The starting design was a nanobody modelled against a GGDEF domain-containing protein from Actinomycetes. It lay along an edge strand of the target, with CDR1 and CDR2 on the strand, the framework against the preceding loop, and CDR3 reaching a neighbouring helix.

Target: MTREPFTPTVRSQTDLEAAWRRLMGPWSFGGQSVWMMLIVDDVPLPQLTEITETDEPDVQITANLAALLRRLEDDVVPGARFAFLLSRPGSGFITALDRRRASALYDAARAAAVSCEVVHLATKGAIRPIPPDELDALAPTA

Starting nanobody: QVQLQESGGGLVQAGGSLRLSCAASGNLLIFNTMGWYRQAPGKEREFVAAIFSRGGANYADSVKGRFTISRDNAKNTVYLQMNSLKPEDTAVYYCASLYGLYWGQGTQVTVSS

Predicted structure:
């Protein structure tokens, strides 16, 4: 009985975190990046996509991403759920910049009207969620 | 406005090697992740390999250890080195960006027994 390589099924945040760990491997990262995974019928598509961004999100970059997500759902993968991972070097202590980067991804997904999973942060040795309700609760002061 | 052009396909015996090339032009944003898909007769297109901006790559399980994707950013070109080819690798190979939001015309690879 031959076993094919297993593709994870993603139905929860815990499943999503495990999928990221499996697909990204153990890690330290050389620089900041954004990774995207598309999930169709609870199964991640095998291709990961890197979206290398500047350090600080801005309105034009967010709008361009939203347009891209809309085109992907309209033209390539109708019904997909979108998942994002922020990667960077350094410790797993979530920074104000991490929060702004995650907020921009949630804003892009909302503007595109696509289904967006909880955003994760990957640092040396750690992957963890940044839920949107934690961003709203902590947003205000610079 | 994005144009992708594949080359390097052909007929090769099982166990042989081929190197595919994809020249890209247009919006630089799509160049952050480029990849290869393939479609065998009567099958849906399937993912083969993708390469990222910093040179890392992700591969379908069926080609790991046999295929290597690489890129030359100065030429806006992505390569697929295919070694230890098998008859089941016979397909039209497509250069793609963004899960196939953009496709090339394809190049035929035929692996004989």
């Amino acid at each position: 009985m031959t076993r094919e390589p297993f593709t994870p099924t993603v139905r929860s945040q815990t499943d999503l975190e495990a999928a990221w760990r499996r697909l990204m491997g153990p890690w330290s990262f050389g620089g900041q990046s954004v990774w995207m995974m598309l999930i169709v019928d609870d199964v991640p598509l095998p291709q990961l996509t890197e979206i290398t961004e500047t350090d600080e999100p801005d309105v034009q970059i967010t709008a361009n991403l939203a347009a891209l997500l809309r085109r992907l759902e309209d033209d390539v993968v109708p019904g997909a759920r979108f998942a994002f991972l922020l990667s960077r070097p350094g410790s797993g202590f979530i920074t104000a910049l991490d929060r702004r980067r995650a907020s921009a991804l949630y804003d892009a997904a909302r503007a595109a009207a696509v289904s967006c999973e909880v955003v994760h942060l990957a640092t040396k040795g750690a992957i963890r969620p940044i839920p949107p309700d934690e961003l709203d609760a902590l947003a205000p002061t610079a | 406005q994005v144009q992708l052009q594949e080359s390097g396909g052909g007929l090769v015996q099982a166990g042989g090697s081929l190197r595919l090339s994809c020249a890209a032009s247009g919006n630089l944003l799509i160049f952050n992740t480029m990849g290869w898909y393939r479609q065998a007769p009567g099958k849906e297109r399937e993912f083969v390999a993708a390469i990222f901006s910093r040179g890392g790559a992700n591969y379908a399980d069926s080609v790991k250890g046999r295929f290597t994707i690489s890129r030359d950013n100065a030429k806006n070109t992505v390569y697929l080195q295919m070694n230890s080819l098998k008859p089941e690798d016979t397909a039209v190979y497509y250069c793609a960006s963004l899960y196939g939001l953009y496709w090339g015309q394809g190049t035929q690879v035929t692996v004989s027994s």

Numbering is sequential along each chain, without an antibody scheme. All structures and effects described here were computed, not measured in experiments.

The binder's T33, S53 and N58 hydrogen-bonded to target backbone between P46 and E50, while its Y37, F47, A50 and Y99 surrounded target Q47. Its L98, L101 and Y102 met the helix carrying L68, R71 and L72. This design was the first baseline, and each step was built on and compared with the baseline of the moment.

The first step, F52L in CDR2, ranked far worse. The phenylalanine had rested against target W35, L48 and E50, and with leucine the binder could not be placed reliably. A smaller, branched side chain probably could not replace the flat ring on that surface.

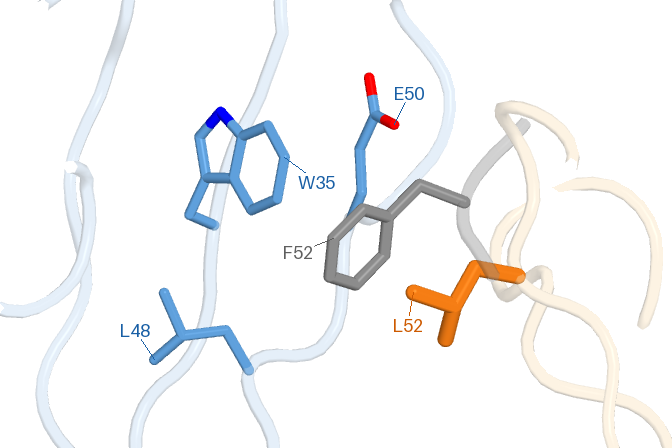
F52L near target W35, L48 and E50, with the old side chain in gray, the new one in orange and target residues in blue. Only one of the repeated predictions is pictured each time, with dashes for its possible hydrogen bonds; the text goes by what most predictions agree on, which may be fewer bonds.

N32Y in CDR1, F52M in CDR2 and L101F in CDR3 were together expected to hurt badly. Binder N32 had grazed target E50 to T52, and L101 had lain against R71, L72 and V76. No dependable complex emerged. Losing the ring at 52 was one suspect, but either added aromatic could also have crowded its site.

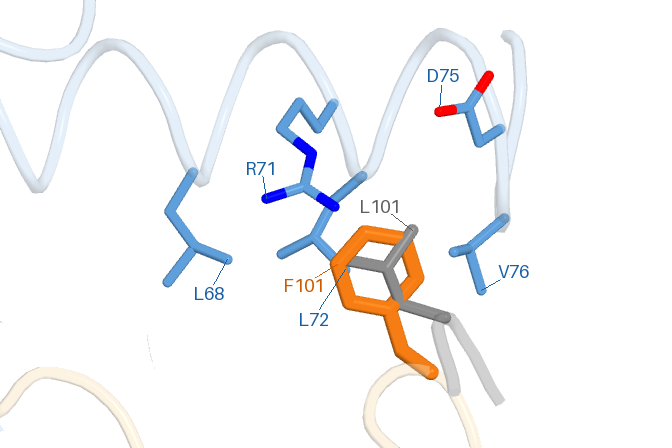
L101F with target L68, R71, L72, D75 and V76.

With G56R in CDR2, the modelled interface deteriorated sharply. The glycine had made no consistent contact, and the variant's placement was uncertain, so the contacts offered no explanation.

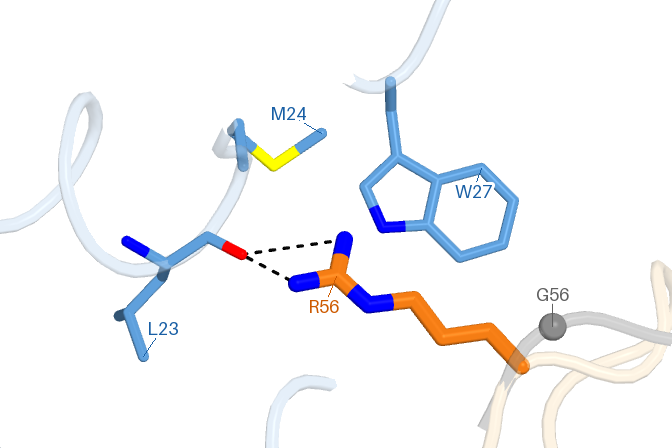
G56R with target L23, M24 and W27.

Y99L in CDR3 ranked worse. The tyrosine had hydrogen-bonded to target T49 and the backbone of M36 and Q47, while touching L38, L45, Q47 and T49. Leucine kept only the packing with L38 and Q47, suggesting that this site rewarded both reach and a polar tip.

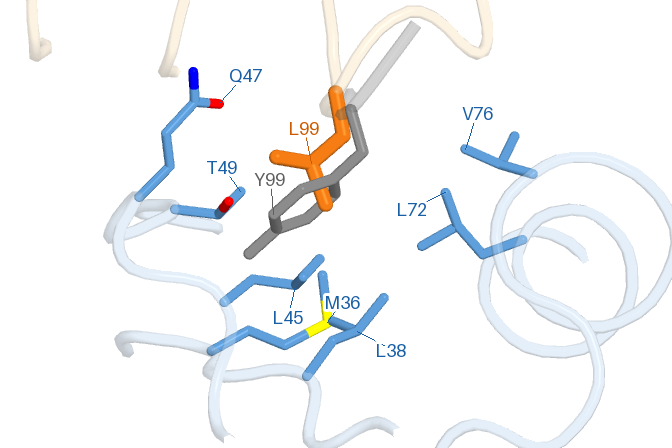
Y99L among target M36, L38, L45, Q47 and T49.

F31I in CDR1 left the ranking essentially unchanged. The phenylalanine had lacked a steady partner, whereas isoleucine touched target L68. Binder I30 gained a backbone hydrogen bond with target T52 and contact with L65, and binder N32 met E50. These additions brought no clear benefit, and the edit was not kept.

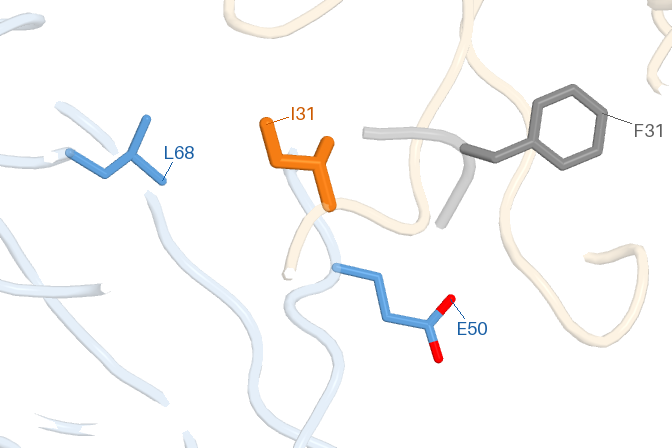
F31I near target E50 and L68, with the old binder laid onto the new pose.

Combining N32Q in CDR1, A50P in CDR2 and Y99F in CDR3 was expected to hurt severely. Binder A50 had touched target Q47, and proline there might have distorted the binder's strand. Phenylalanine removed the hydroxyl at 99, and glutamine lengthened a lightly engaged side chain. Without a trustworthy pose, these effects could not be separated.

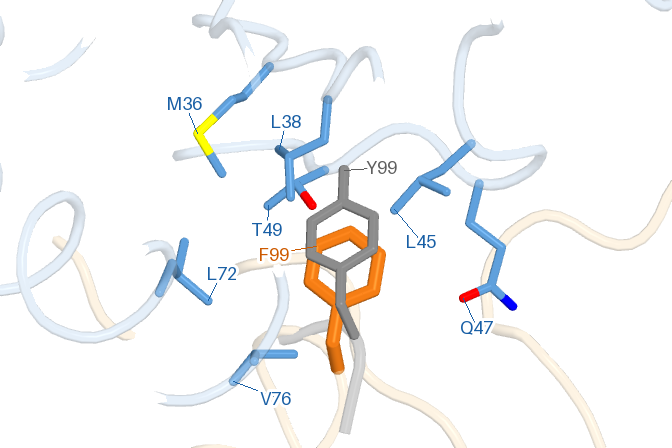
Y99F among target M36, L38, L45, Q47 and T49.

G56R and N58Q in CDR2, together with L98A in CDR3, ranked better and became the baseline. Binder Q58 retained the hydrogen bonds to the backbone of target P46 and L48 and added contact with Q47. The arginine only brushed M24 and P26. Alanine at 98 gave up target L68 and skimmed L72, while binder I30 took up L68 and Y99 leaned against M36. No single edit could be credited, but since G56R alone had fared so poorly, its effect evidently depended on its companions.

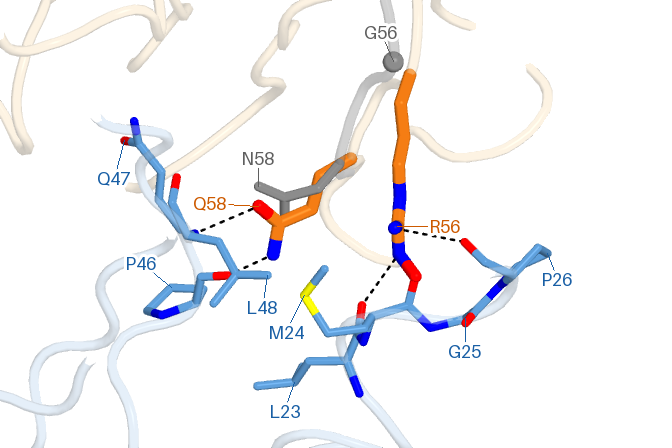
N58Q and G56R with target L23 to P26 and P46 to L48.

The modelled interface deteriorated greatly with R56I in CDR2 plus Y99K and L101P in CDR3, and no reliable arrangement was found. Little direct contact was at stake at 56. Lysine, however, put a charge into the partly hydrophobic site of Y99, and proline removed the leucine's reach toward target L72 and V76. Either was a plausible cause.

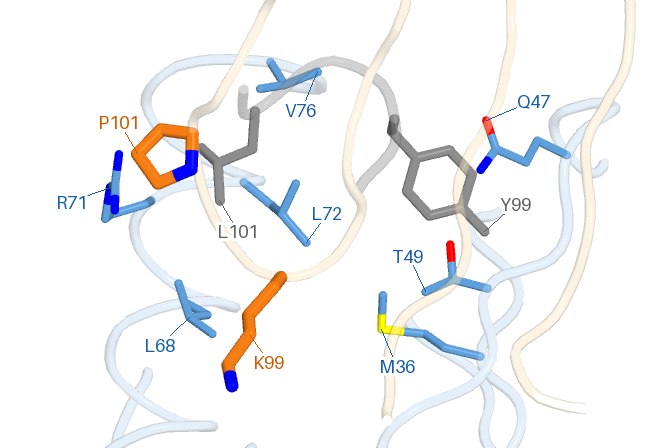
Y99K and L101P near target M36, Q47, T49, R71, L72 and V76, with the variant laid onto the earlier design's pose.

F52L, now on the revised baseline, ranked far worse. The pose again became uncertain, so the retained edits had not compensated for taking the ring away from target W35, L48 and E50.

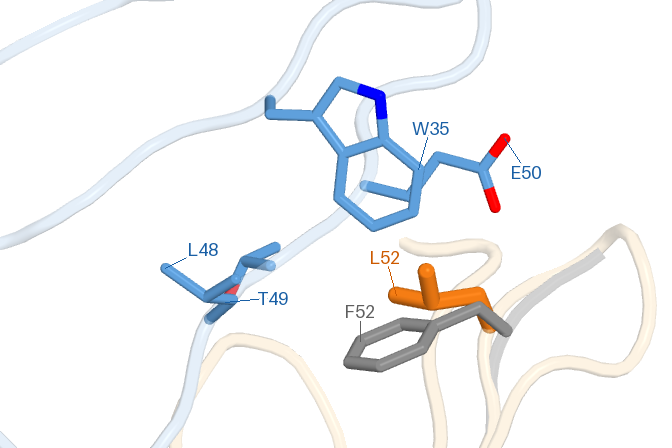
F52L near target W35, L48 and E50, with the variant laid onto the earlier design's pose.

F31I on this baseline was expected to help, and was carried forward. Here binder F31 had been lying against target M36, T49, I51, L68 and L72, and isoleucine kept only L68. Binder R56 gained contact with target W35, while Y99 lost its packing with M36. The smaller side chain may have let the binder settle differently, though the local contacts alone did not explain the gain. An edit that was neutral earlier had become useful in a new setting.

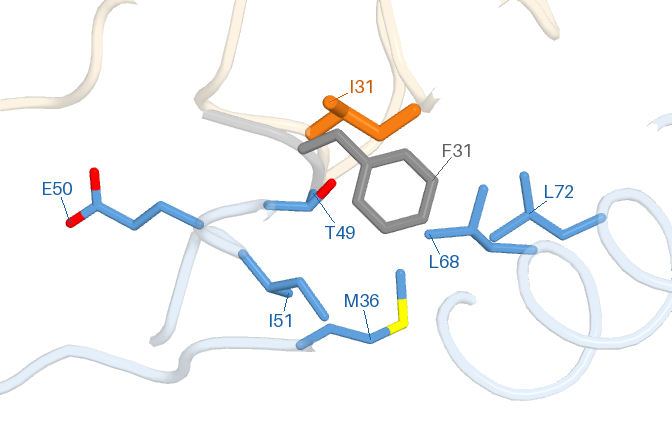
F31I with target M36, T49, I51, L68 and L72.

N32G in CDR1 ranked much worse. Glycine preserved the backbone hydrogen bond with target E50 but lost the asparagine's packing against it. Binder R54 gained a bond to the backbone of target Q32, but F47 lost P46 and Y99 lost its bond to T49. A more flexible CDR1 might have loosened the fit along the strand.

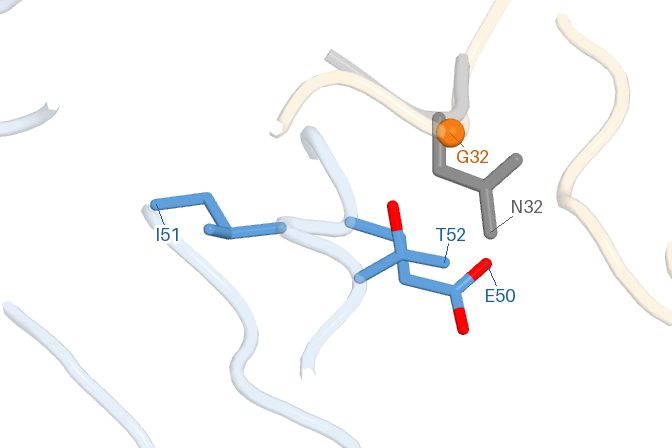
N32G beside target E50, I51 and T52.

F52Y in CDR2 was expected to hurt. Tyrosine kept the contacts with target W35, L48 and E50 and even added a hydrogen bond to the L48 backbone. The ring seemed enough to preserve the pose, but the new bond may not have repaid the cost of burying a hydroxyl.

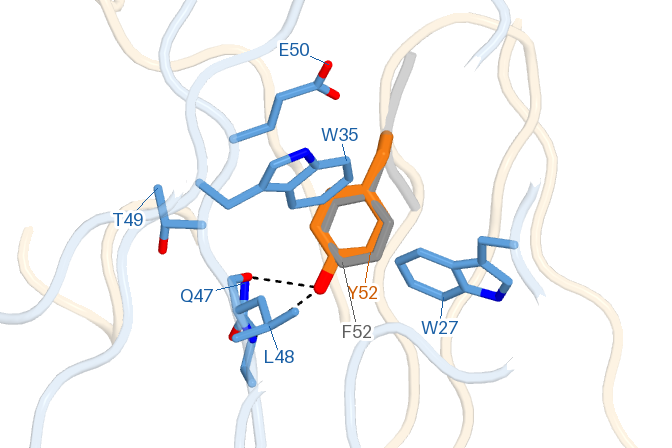
F52Y with target W35, L48 and E50.

When F52L was applied to the baseline carrying I31, the modelled interface deteriorated drastically. Once more the binder had no well-defined position, consistent with a need for the ring beside target W35.

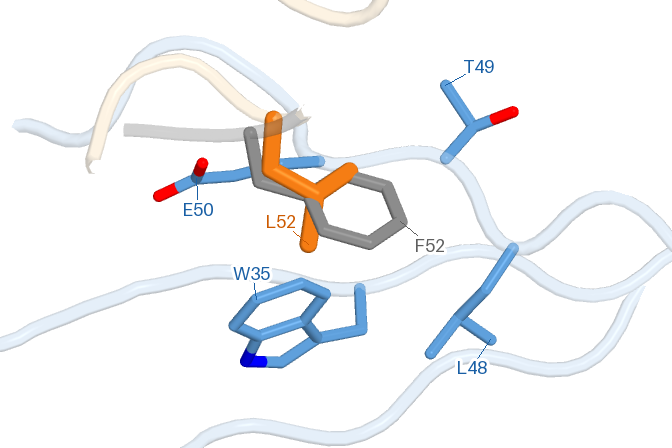
F52L beside target W35, L48, T49 and E50.

With Y102H in CDR3, the modelled interface improved, and this variant became the baseline. The tyrosine had hydrogen-bonded to target R71, which the shorter histidine scarcely reached. Elsewhere, binder Q58 gained contact with target L48. The R71 bond was evidently dispensable, although the reason for the improvement was unclear.

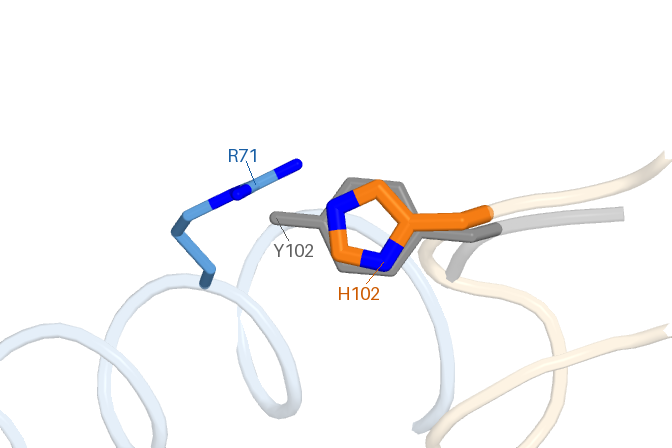
Y102H beside target R71.

I30L in CDR1, S53P in CDR2 and H102Y in CDR3 together ranked far worse. Leucine at 30 kept target N64 and L65 but lost I51, L68 and the hydrogen bonding to T52. Proline, lacking both a backbone NH and a hydroxyl, touched E50 without the serine's bonds. Binder N32 also let go of E50, and R56 lost its bond to the P26 backbone. Y102 regained R71, but the pairing along the target strand had frayed, which probably mattered more.

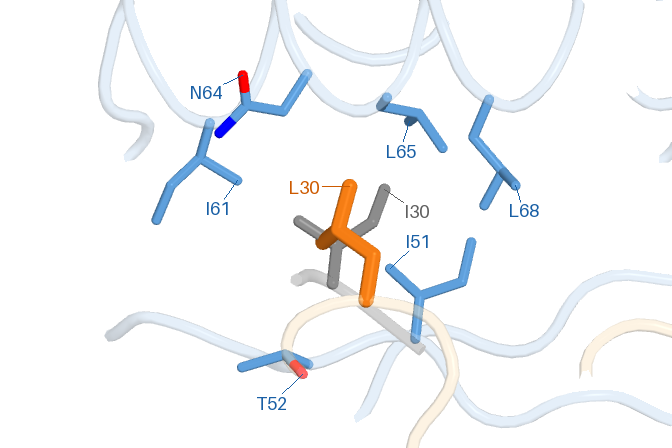
I30L with target I51, T52, N64, L65 and L68.

F52I in CDR2 was expected to hurt greatly. Like leucine, isoleucine yielded no credible pose, suggesting that hydrophobicity alone was insufficient against target W35, L48 and E50.

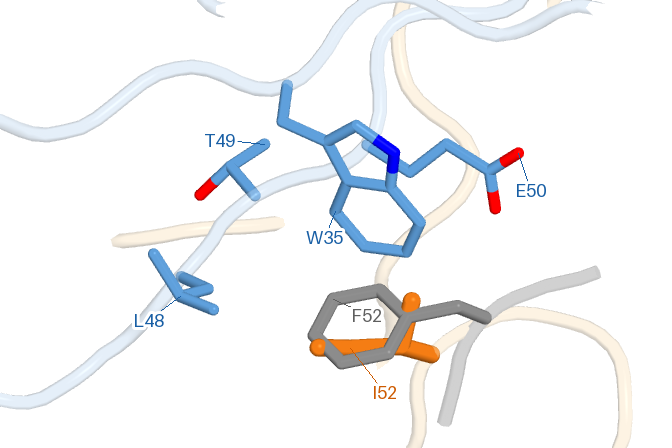
F52I near target W35, L48, T49 and E50.

I30L and I31F in CDR1, with R56A in CDR2, ranked worse. Binder L30 kept target L68 and some bonding to T52 but lost I51, N64 and L65, while F31 recovered its broad contacts. The arginine had by now been hydrogen-bonding to the backbone of target M24, P26 and S28 and resting against M24 and W35, all of which alanine gave up. The losses at 30 and 56 and the returning bulk at 31 could each have contributed.

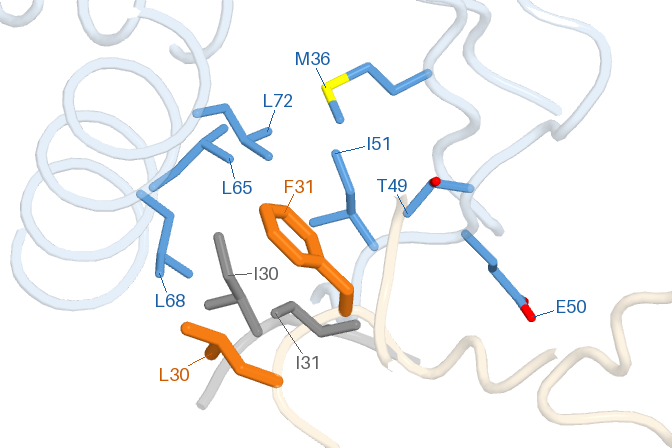
I30L and I31F with target M36, T49, I51, L65, L68 and L72.

The best design overall was therefore the baseline carrying F31I, G56R, N58Q, L98A and Y102H. It ranked far better than the start, and its interface was predicted with confidence.

Final nanobody: QVQLQESGGGLVQAGGSLRLSCAASGNLLIINTMGWYRQAPGKEREFVAAIFSRGRAQYADSVKGRFTISRDNAKNTVYLQMNSLKPEDTAVYYCASAYGLHWGQGTQVTVSS

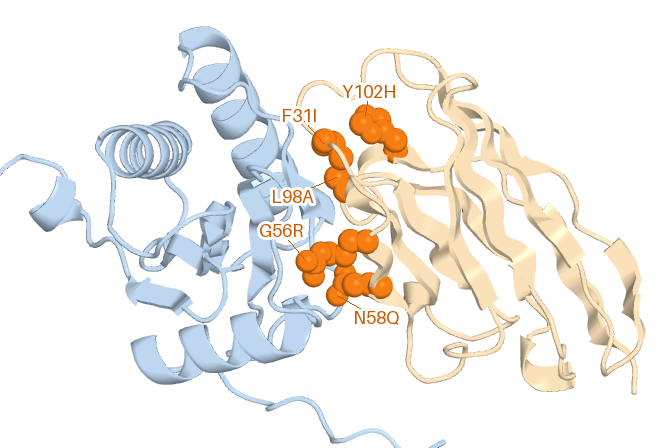
The whole final complex, with the target in pale blue, the binder in pale orange and side chains that differ from the start as orange spheres.

For this target, the predictions favored a binder that hydrogen-bonded along the exposed backbone from P46 to T52, through its own I30, N32, T33, S53 and Q58, while enclosing target Q47 with Y37, F47, A50 and Y99. The clearest side-chain preferences were phenylalanine at binder 52, against target W35 and L48, and tyrosine at 99, combining packing with hydrogen bonds. Aliphatic residues at 30, 31 and 101 covered the target helix, with isoleucine preferred at 31 once the other edits were present. Arginine at 56 reached the backbone from target M24 to S28, but was favored only in combination with other edits, including Q58 and A98. At 102, histidine was preferred to tyrosine.

The predictions argued against aliphatic residues or tyrosine at binder 52, leucine at 99 and glycine at 32. Prolines at 50, 53 and 101 and leucine at 30 also looked unfavorable, though they were tried only in combinations. Extra contacts were not in themselves a sign of stronger predicted binding.